An arginine on one of the target's helices marks this site: its long, positively charged side chain lies against two residues of the starting nanobody's CDR3. The helical surface around it mixes glutamates and lysines with a few leucines. The target is a bacterial zinc-finger domain-containing protein, and the sequence used may be one domain of it. All structures here are predicted, and every binding outcome is computed from their interfaces rather than measured.

Target sequence: MKLTKNKLKSMIRMIKMTLDQEIGCEDCYDQLHQFAEMELQNKSPEKALPRVKEHLERCGNCRQEYEALLEAIEASAELTE

Starting nanobody (VHH): QVQLVESGGGLVQAGGSLRLSCAASGFALRWYVAAWFRRAPGKEREFVAAISKSGGETFYTDSVKGRFTISRDHAKNTVSLQMNSLRPEDTAVYYCAAALSFSYDEERYHYWGQGTRVTVSA

This is the structural model for those sequences.
């Protein structure tokens, strides 16, 4: 595989993010409901919970849980109306 | 299965138009910023256009402003790119992508399609 200029910049940026402050899956799960509730309220959770956003960008398992949580919350809201 | 699938690519003469469509399956695209990137032969993939989650904001690279229009349809779970006044320089594989927030940087996008080829002949 040939490294491109953009791919190299991406790799350097990921290293810097890892060194700064990142969370794991357990910390993400602890905040995931809050992230989802803010999304459904149009409150920009990516700005309020940036470490959760960054984890969701790189972790597909947590992203799948987030999407399932959004669907579940929406289904519950439809039932209570 | 989660995926983005592009369609609508093809061969068109300069000055012509094409409409690209991107359909999401396995997830609701409305939760994400949607974007189009393109890769011309021998070049790196570059940002083309993006649209906010609500559809209220759109972003374009300078070379396509006034010619391309990005739109989305939450009910159909799709995003589209209307390409008018096409030029040979627009020849590329066009990729649909999704991210949690807007960025010009492709690495911020975590869902990608396989791409649809657009060829603009002189």
């Amino acid at each position: 595989m040939k490294l491109t200029k953009n791919k190299l910049k991406s790799m350097i940026r990921m290293i810097k993010m890892t060194l700064d402050q990142e969370i794991g899956c357990e910390d993400c799960y602890d905040q995931l409901h809050q992230f989802a509730e803010m999304e459904l309220q149009n409150k920009s959770p990516e700005k309020a919970l940036p470490r959760v956003k960054e984890h969701l960008e790189r972790c597909g398992n947590c992203r799948q849980e987030y999407e399932a949580l959004l669907e579940a919350i929406e289904a519950s809201a439809e039932l209570t109306e | 299965q989660v995926q983005l699938v592009e369609s609508g690519g093809g061969l068109v003469q300069a000055g012509g138009s094409l409409r690209l469509s991107c359909a999401a399956s396995g997830f609701a695209l409305r939760w994400y910023v949607a974007a189009w990137f393109r890769r011309a032969p021998g070049k790196e993939r570059e940002f083309v256009a993006a649209i906010s989650k609500s559809g209220g904001e759109t972003f374009y690279t300078d070379s396509v402003k006034g010619r391309f229009t990005i739109s989305r349809d939450h009910a159909k779970n799709t995003v589209s790119l209307q390409m008018n006044s096409l030029r040979p320089e627009d020849t590329a594989v066009y990729y649909c992508a999704a991210a949690l927030s807007f960025s010009y940087d492709e690495e911020r996008y975590h869902y990608w399609g396989q791409g649809t080829r657009v060829t603009v002949s002189a």

Numbering is sequential along each chain and follows no antibody scheme. In the starting model, binder H110 and Y111 rest on that arginine, target R63, while binder Y32 and Y111 hydrogen-bond to target E67. Binder W31 and L100 cover target leucines, and binder R30, K53 and R108 pair with target glutamates. Both chains have a K53. Edits always refer to the binder, and each trial is made from and compared with the working design, the best variant so far.

Trial 1 combines K53Y and H110E, and predicted affinity decreases sharply. In the working design, binder K53 in CDR2 forms salt bridges with target E39 and E46, and H110 lies against target R63. The variant has no reliable pose. Removing a positive charge from between two glutamates is a plausible cost, but the two edits cannot be judged separately.

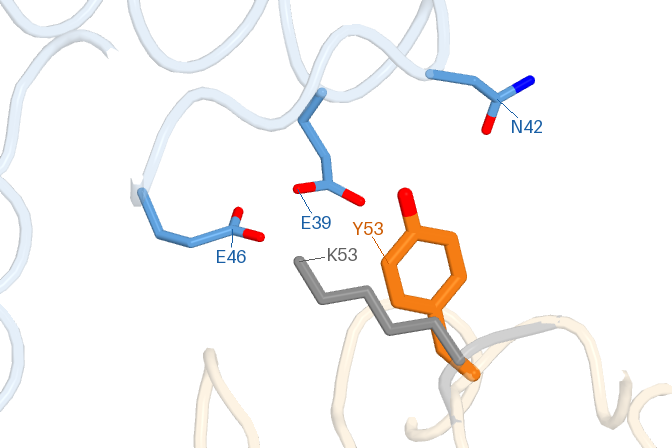
K53Y laid onto the earlier pose near target E39, N42 and E46, with the old side chain gray, the new one orange and target residues blue. In every panel, a dashed line is a polar contact in that particular model; the discussion ignores those that don't recur across predictions.

Trial 2 makes W31Y and D105Y, giving what is expected to be a much weaker binder. W31 in CDR1 spreads its indole across target E39, L40, L70 and E74, whereas D105 in CDR3 has no consistent partner on the target. The variant cannot be placed with confidence, so the smaller ring at 31, the change to CDR3, or both could be responsible.

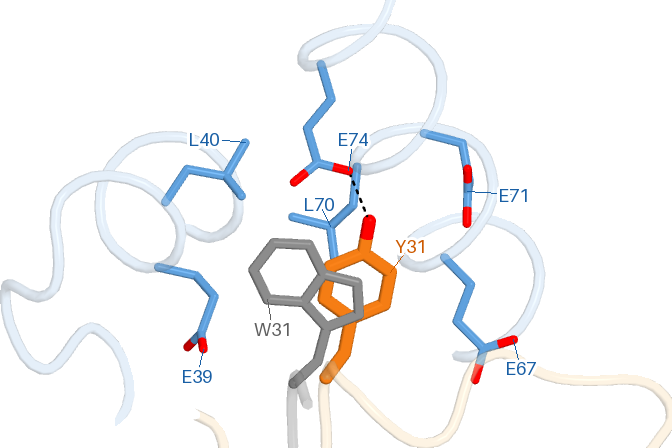
W31Y among target E39, L40, E67, L70, E71 and E74.

In trial 3, with K53S and R108K, computed binding goes down steeply. The original residues both form salt bridges, binder K53 with target E39 and E46 and binder R108 with target E57. No dependable pose shows what replaces them. Serine has neither the reach nor the charge of lysine, which makes K53S the likelier cause, though it is not tested alone.

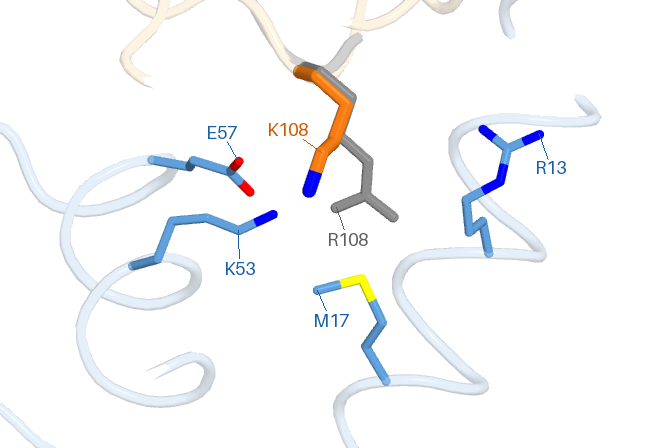
R108K laid onto the earlier pose, with target R13, M17, K53 and E57.

Trial 4 pairs S101D with H110A, both in CDR3, and predicted affinity increases. Like the serine, D101 sits against target E46, but it adds a salt bridge to target K47, which may offset having two acids so close. A110 keeps the contact with target R63, and binder Y32 now meets that arginine too. Either the new charge pair or the smaller residue at 110 could account for the gain. Both edits enter the working design.

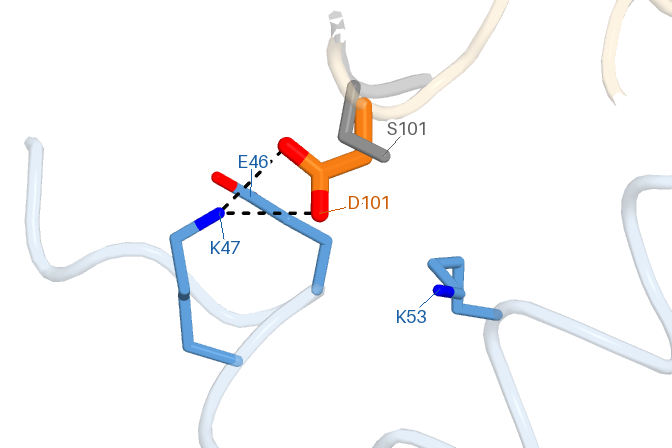
S101D beside target E46, K47 and K53.

Trial 5, L100Y, is expected to reduce affinity greatly. L100 in CDR3 nestles against target K53 and L56, a good chemical match for an aliphatic side chain, since much of a lysine is also hydrocarbon. The tyrosine variant has no trustworthy pose. Its long, rigid ring may not fit the space that leucine occupies.

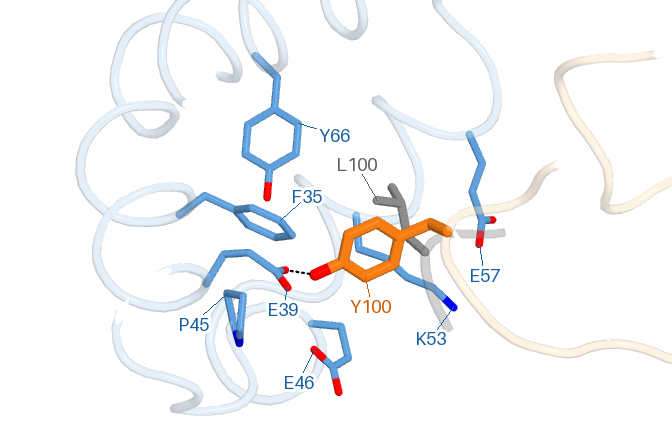
L100Y with target F35, E39, P45, E46, K53, E57 and Y66.

Trial 6 introduces Y32K and K53Y, and computed binding goes far down. Y32 in CDR1 contacts target R63 and E67 and hydrogen-bonds to the latter, while binder K53 bridges target E39 and E46. A lysine at 32 could in principle pair with the glutamate, but it would also bring positive charge near the arginine. With two anchors changed and the pose uncertain, neither edit can take the blame alone.

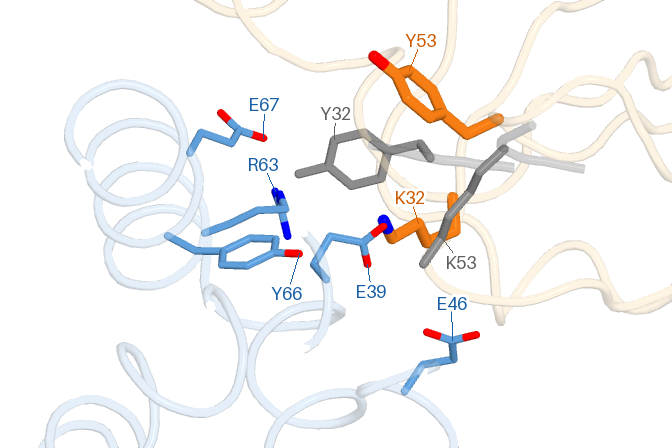
Y32K and K53Y laid onto the earlier pose, with target E39, E46, R63, Y66 and E67.

Trial 7 makes W31I, and predicted affinity decreases by a wide margin. Isoleucine keeps target L70 and picks up Y66, but gives up the tryptophan's contacts with target E39, L40 and E74. This suggests that hydrophobicity alone is not enough on a patch where leucines are flanked by acids.

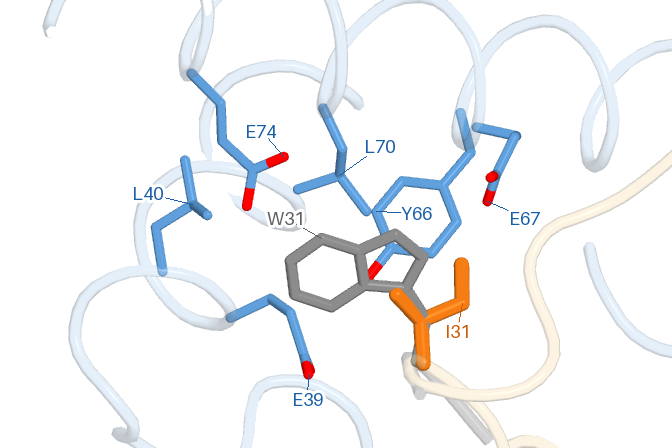
W31I among target E39, L40, Y66, E67, L70 and E74.

The L100V variant of trial 8 is expected to be a far weaker binder. The leucine's contacts with target K53 and L56 give way to an unresolved pose. Valine is shorter and branches next to the backbone, so it may fail to reach them. Taken with L100Y, this points to a position that needs leucine's particular length and shape.

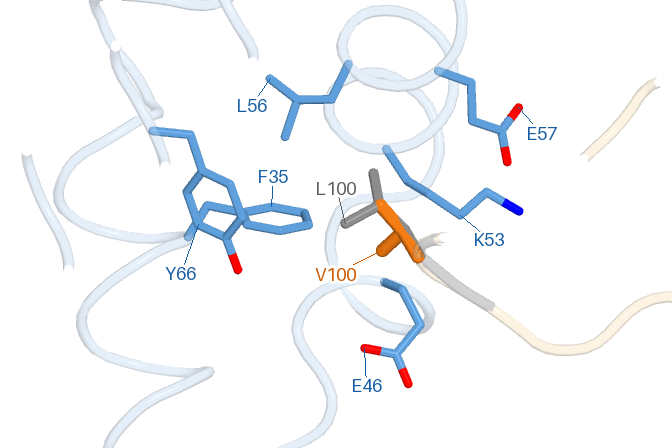
L100V laid onto the earlier pose, with target F35, E46, K53, L56, E57 and Y66.

Trial 9 takes W31Y alone, and computed binding goes down. Tyrosine stays against target L70 and E74 and donates a hydrogen bond to E74, but no longer reaches target E39 or L40. The salt bridge from binder D101 to target K47 also disappears. The new hydrogen bond apparently does not repay these losses.

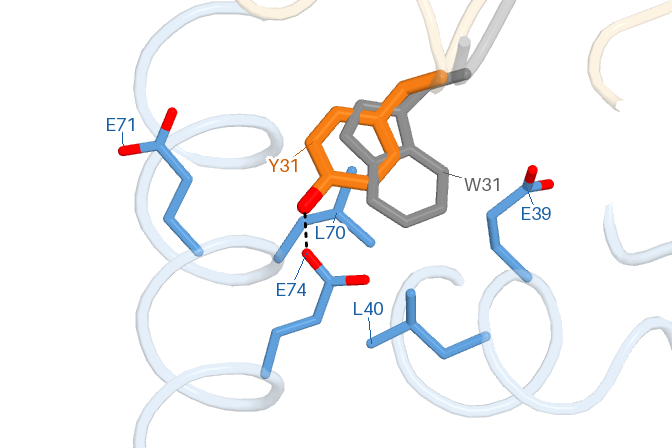
W31Y with target E39, L40, L70, E71 and E74.

Trial 10, A110V, is expected to enhance affinity. Alanine touches only target R63, while valine touches both R63 and E57. Its extra methyl groups probably fill space along the hydrocarbon parts of these two side chains, showing how charged residues can offer a surface for nonpolar packing. V110 joins the working design.

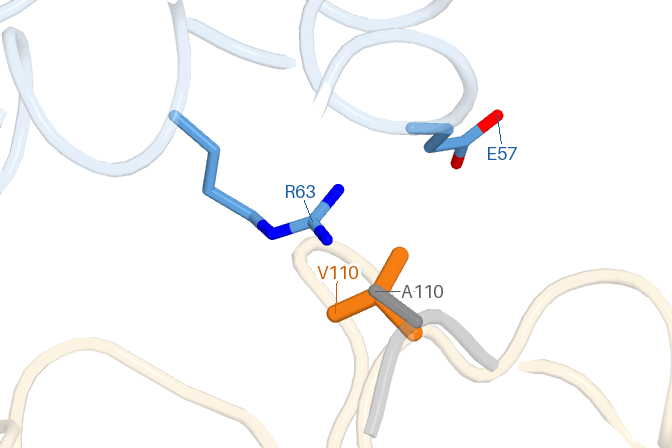
A110V next to target E57 and R63.

With Y32N in trial 11, predicted affinity decreases sharply. Tyrosine lies against target R63 and E67 and hydrogen-bonds to E67, whereas asparagine only grazes the glutamate. An amide can donate a hydrogen bond too, but this one is probably too short to deliver it and has no ring to pack with.

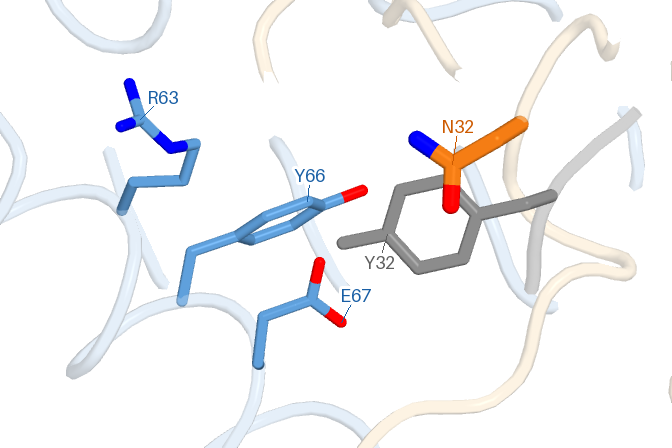
Y32N facing target R63, Y66 and E67.

Trial 12 makes R108K, and computed binding stays about level. The arginine forms a salt bridge with target E57 but also lies near the positive target K53. Lysine makes only marginal contact with E57, so a lost attraction and a relieved repulsion may cancel. The result supports suspecting K53S in trial 3, although the background differs. The working design keeps R108.

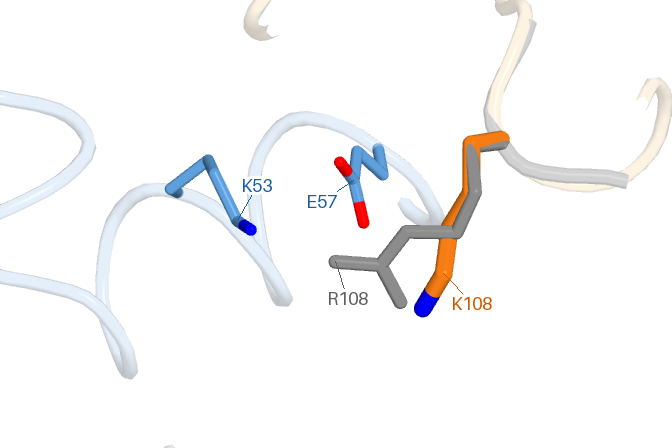
R108K near target K53 and E57.

Trial 13, W31S, is expected to give a weaker binder. In place of the tryptophan's broad coverage, serine just brushes target E39 and L70, and lost packing is the likely cost. The drop is milder than that for isoleucine on the earlier working design, a difference the contacts do not explain.

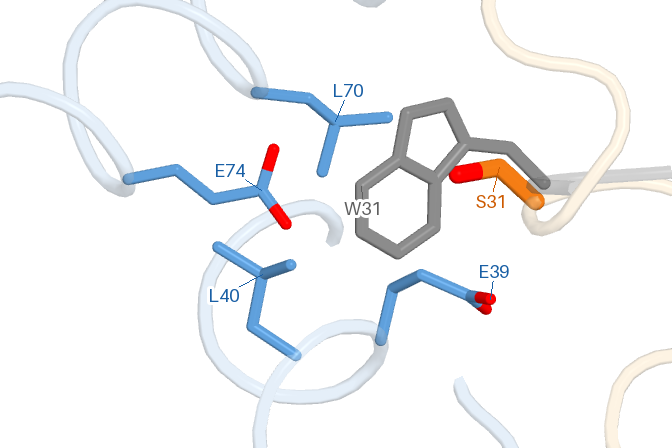
W31S among target E39, L40, L70 and E74.

In trial 14, Y32V sends computed binding steeply down. The variant has no convincing pose. Valine lacks both the ring that lies against target R63 and E67 and the hydroxyl that can bond to E67, so the result fits a need for reach and a polar tip at this position.

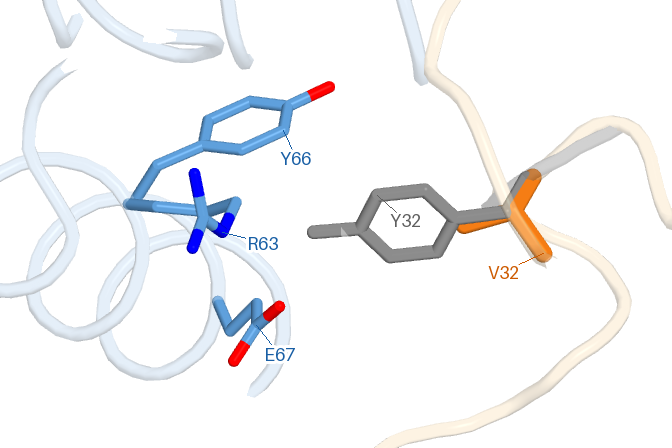
Y32V laid onto the earlier pose, with target R63, Y66 and E67.

Trial 15 makes Y32W, and predicted affinity decreases. Tryptophan only skims target R63 and E67 and loses the hydrogen bond, while binder F27 comes into contact with E67. That contact, or the retained aromatic character, may be why the loss is smaller than with asparagine or valine. A larger ring still does not reproduce the geometry of tyrosine.

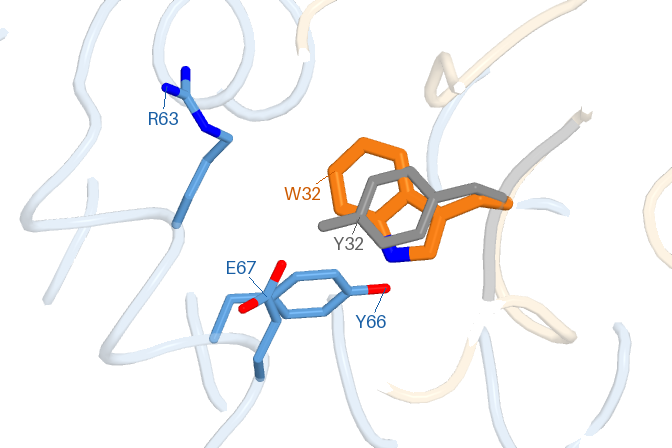
Y32W facing target R63, Y66 and E67.

Trial 16 combines R30K and W31H in CDR1, and the variant is expected to be a stronger binder. K30 preserves the arginine's salt bridge with target E74. H31 gives up target L40 and E74, but stays against E39 and L70 and adds a hydrogen bond to E39. Binder Y111 also gains packing against target E67. A compact polar ring may suit this boundary between acid and leucine, though the gain belongs to the two edits together. Both are carried forward.

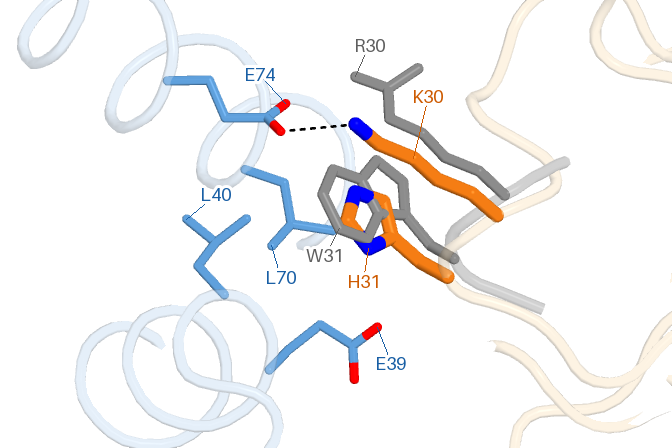
W31H and R30K with target E39, L40, L70 and E74.

Trial 17, V110Y, is expected to reduce affinity greatly. Tyrosine contacts target E57 and R63 just as valine does, but the neighbouring binder Y111 loses both its packing and its hydrogen bond with R63. The bulky ring seems to keep its own partners at the expense of the residue next door.

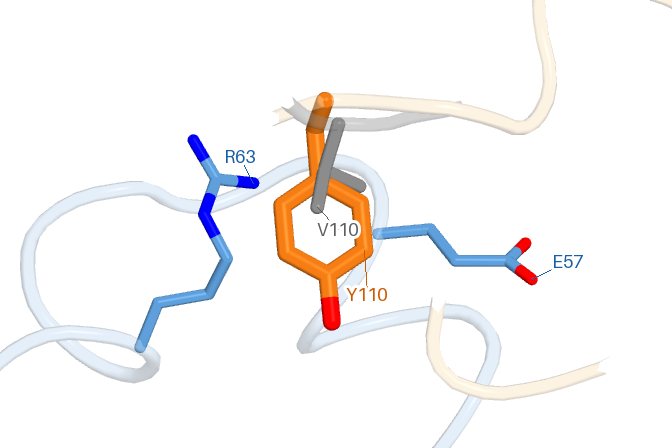
V110Y next to target E57 and R63.

The best design overall is the one from trial 16, which carries R30K, W31H, S101D and H110V relative to the start. Its predicted affinity is far higher than that of the starting nanobody, and its interface is modelled with confidence.

Final sequence: QVQLVESGGGLVQAGGSLRLSCAASGFALKHYVAAWFRRAPGKEREFVAAISKSGGETFYTDSVKGRFTISRDHAKNTVSLQMNSLRPEDTAVYYCAAALDFSYDEERYVYWGQGTRVTVSA

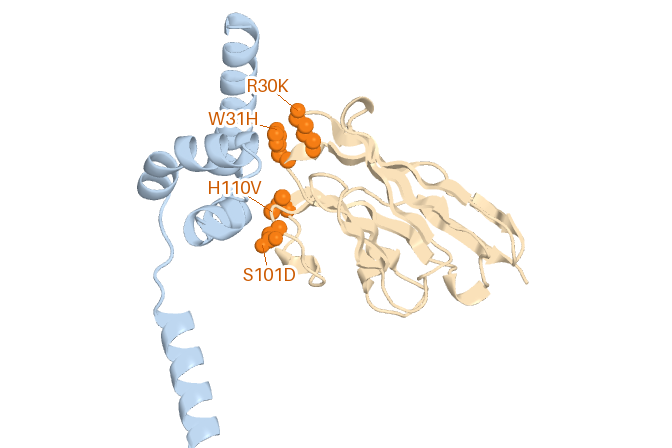
The whole final complex, with the target pale blue, the binder pale orange and the side chains that differ from the start as orange spheres.

Against this target, the predictions favor matched charges around closely fitted side chains. In CDR1, they favor a positive residue at 30 for target E74, a ring at 31 that spans target E39 and L70 (best as histidine alongside K30), and tyrosine at 32 to hydrogen-bond with target E67. In CDR2, lysine at 53 pairs with target E39 and E46 and appears worth keeping, though it is only ever replaced together with another residue.

In CDR3, they favor leucine at 100 against target K53 and L56, and valine at 110 against target E57 and R63, leaving binder Y111 free to bond with target R63 and E67. Aspartate at 101, introduced in a paired edit, bridges to target K47 and K53 in the final model, and position 108 accepts arginine or lysine. The changes to avoid are isoleucine, serine or tyrosine at 31, shorter side chains or tryptophan at 32, valine or tyrosine at 100, a ring as bulky as tyrosine at 110, and probably loss of the positive charge at binder position 53.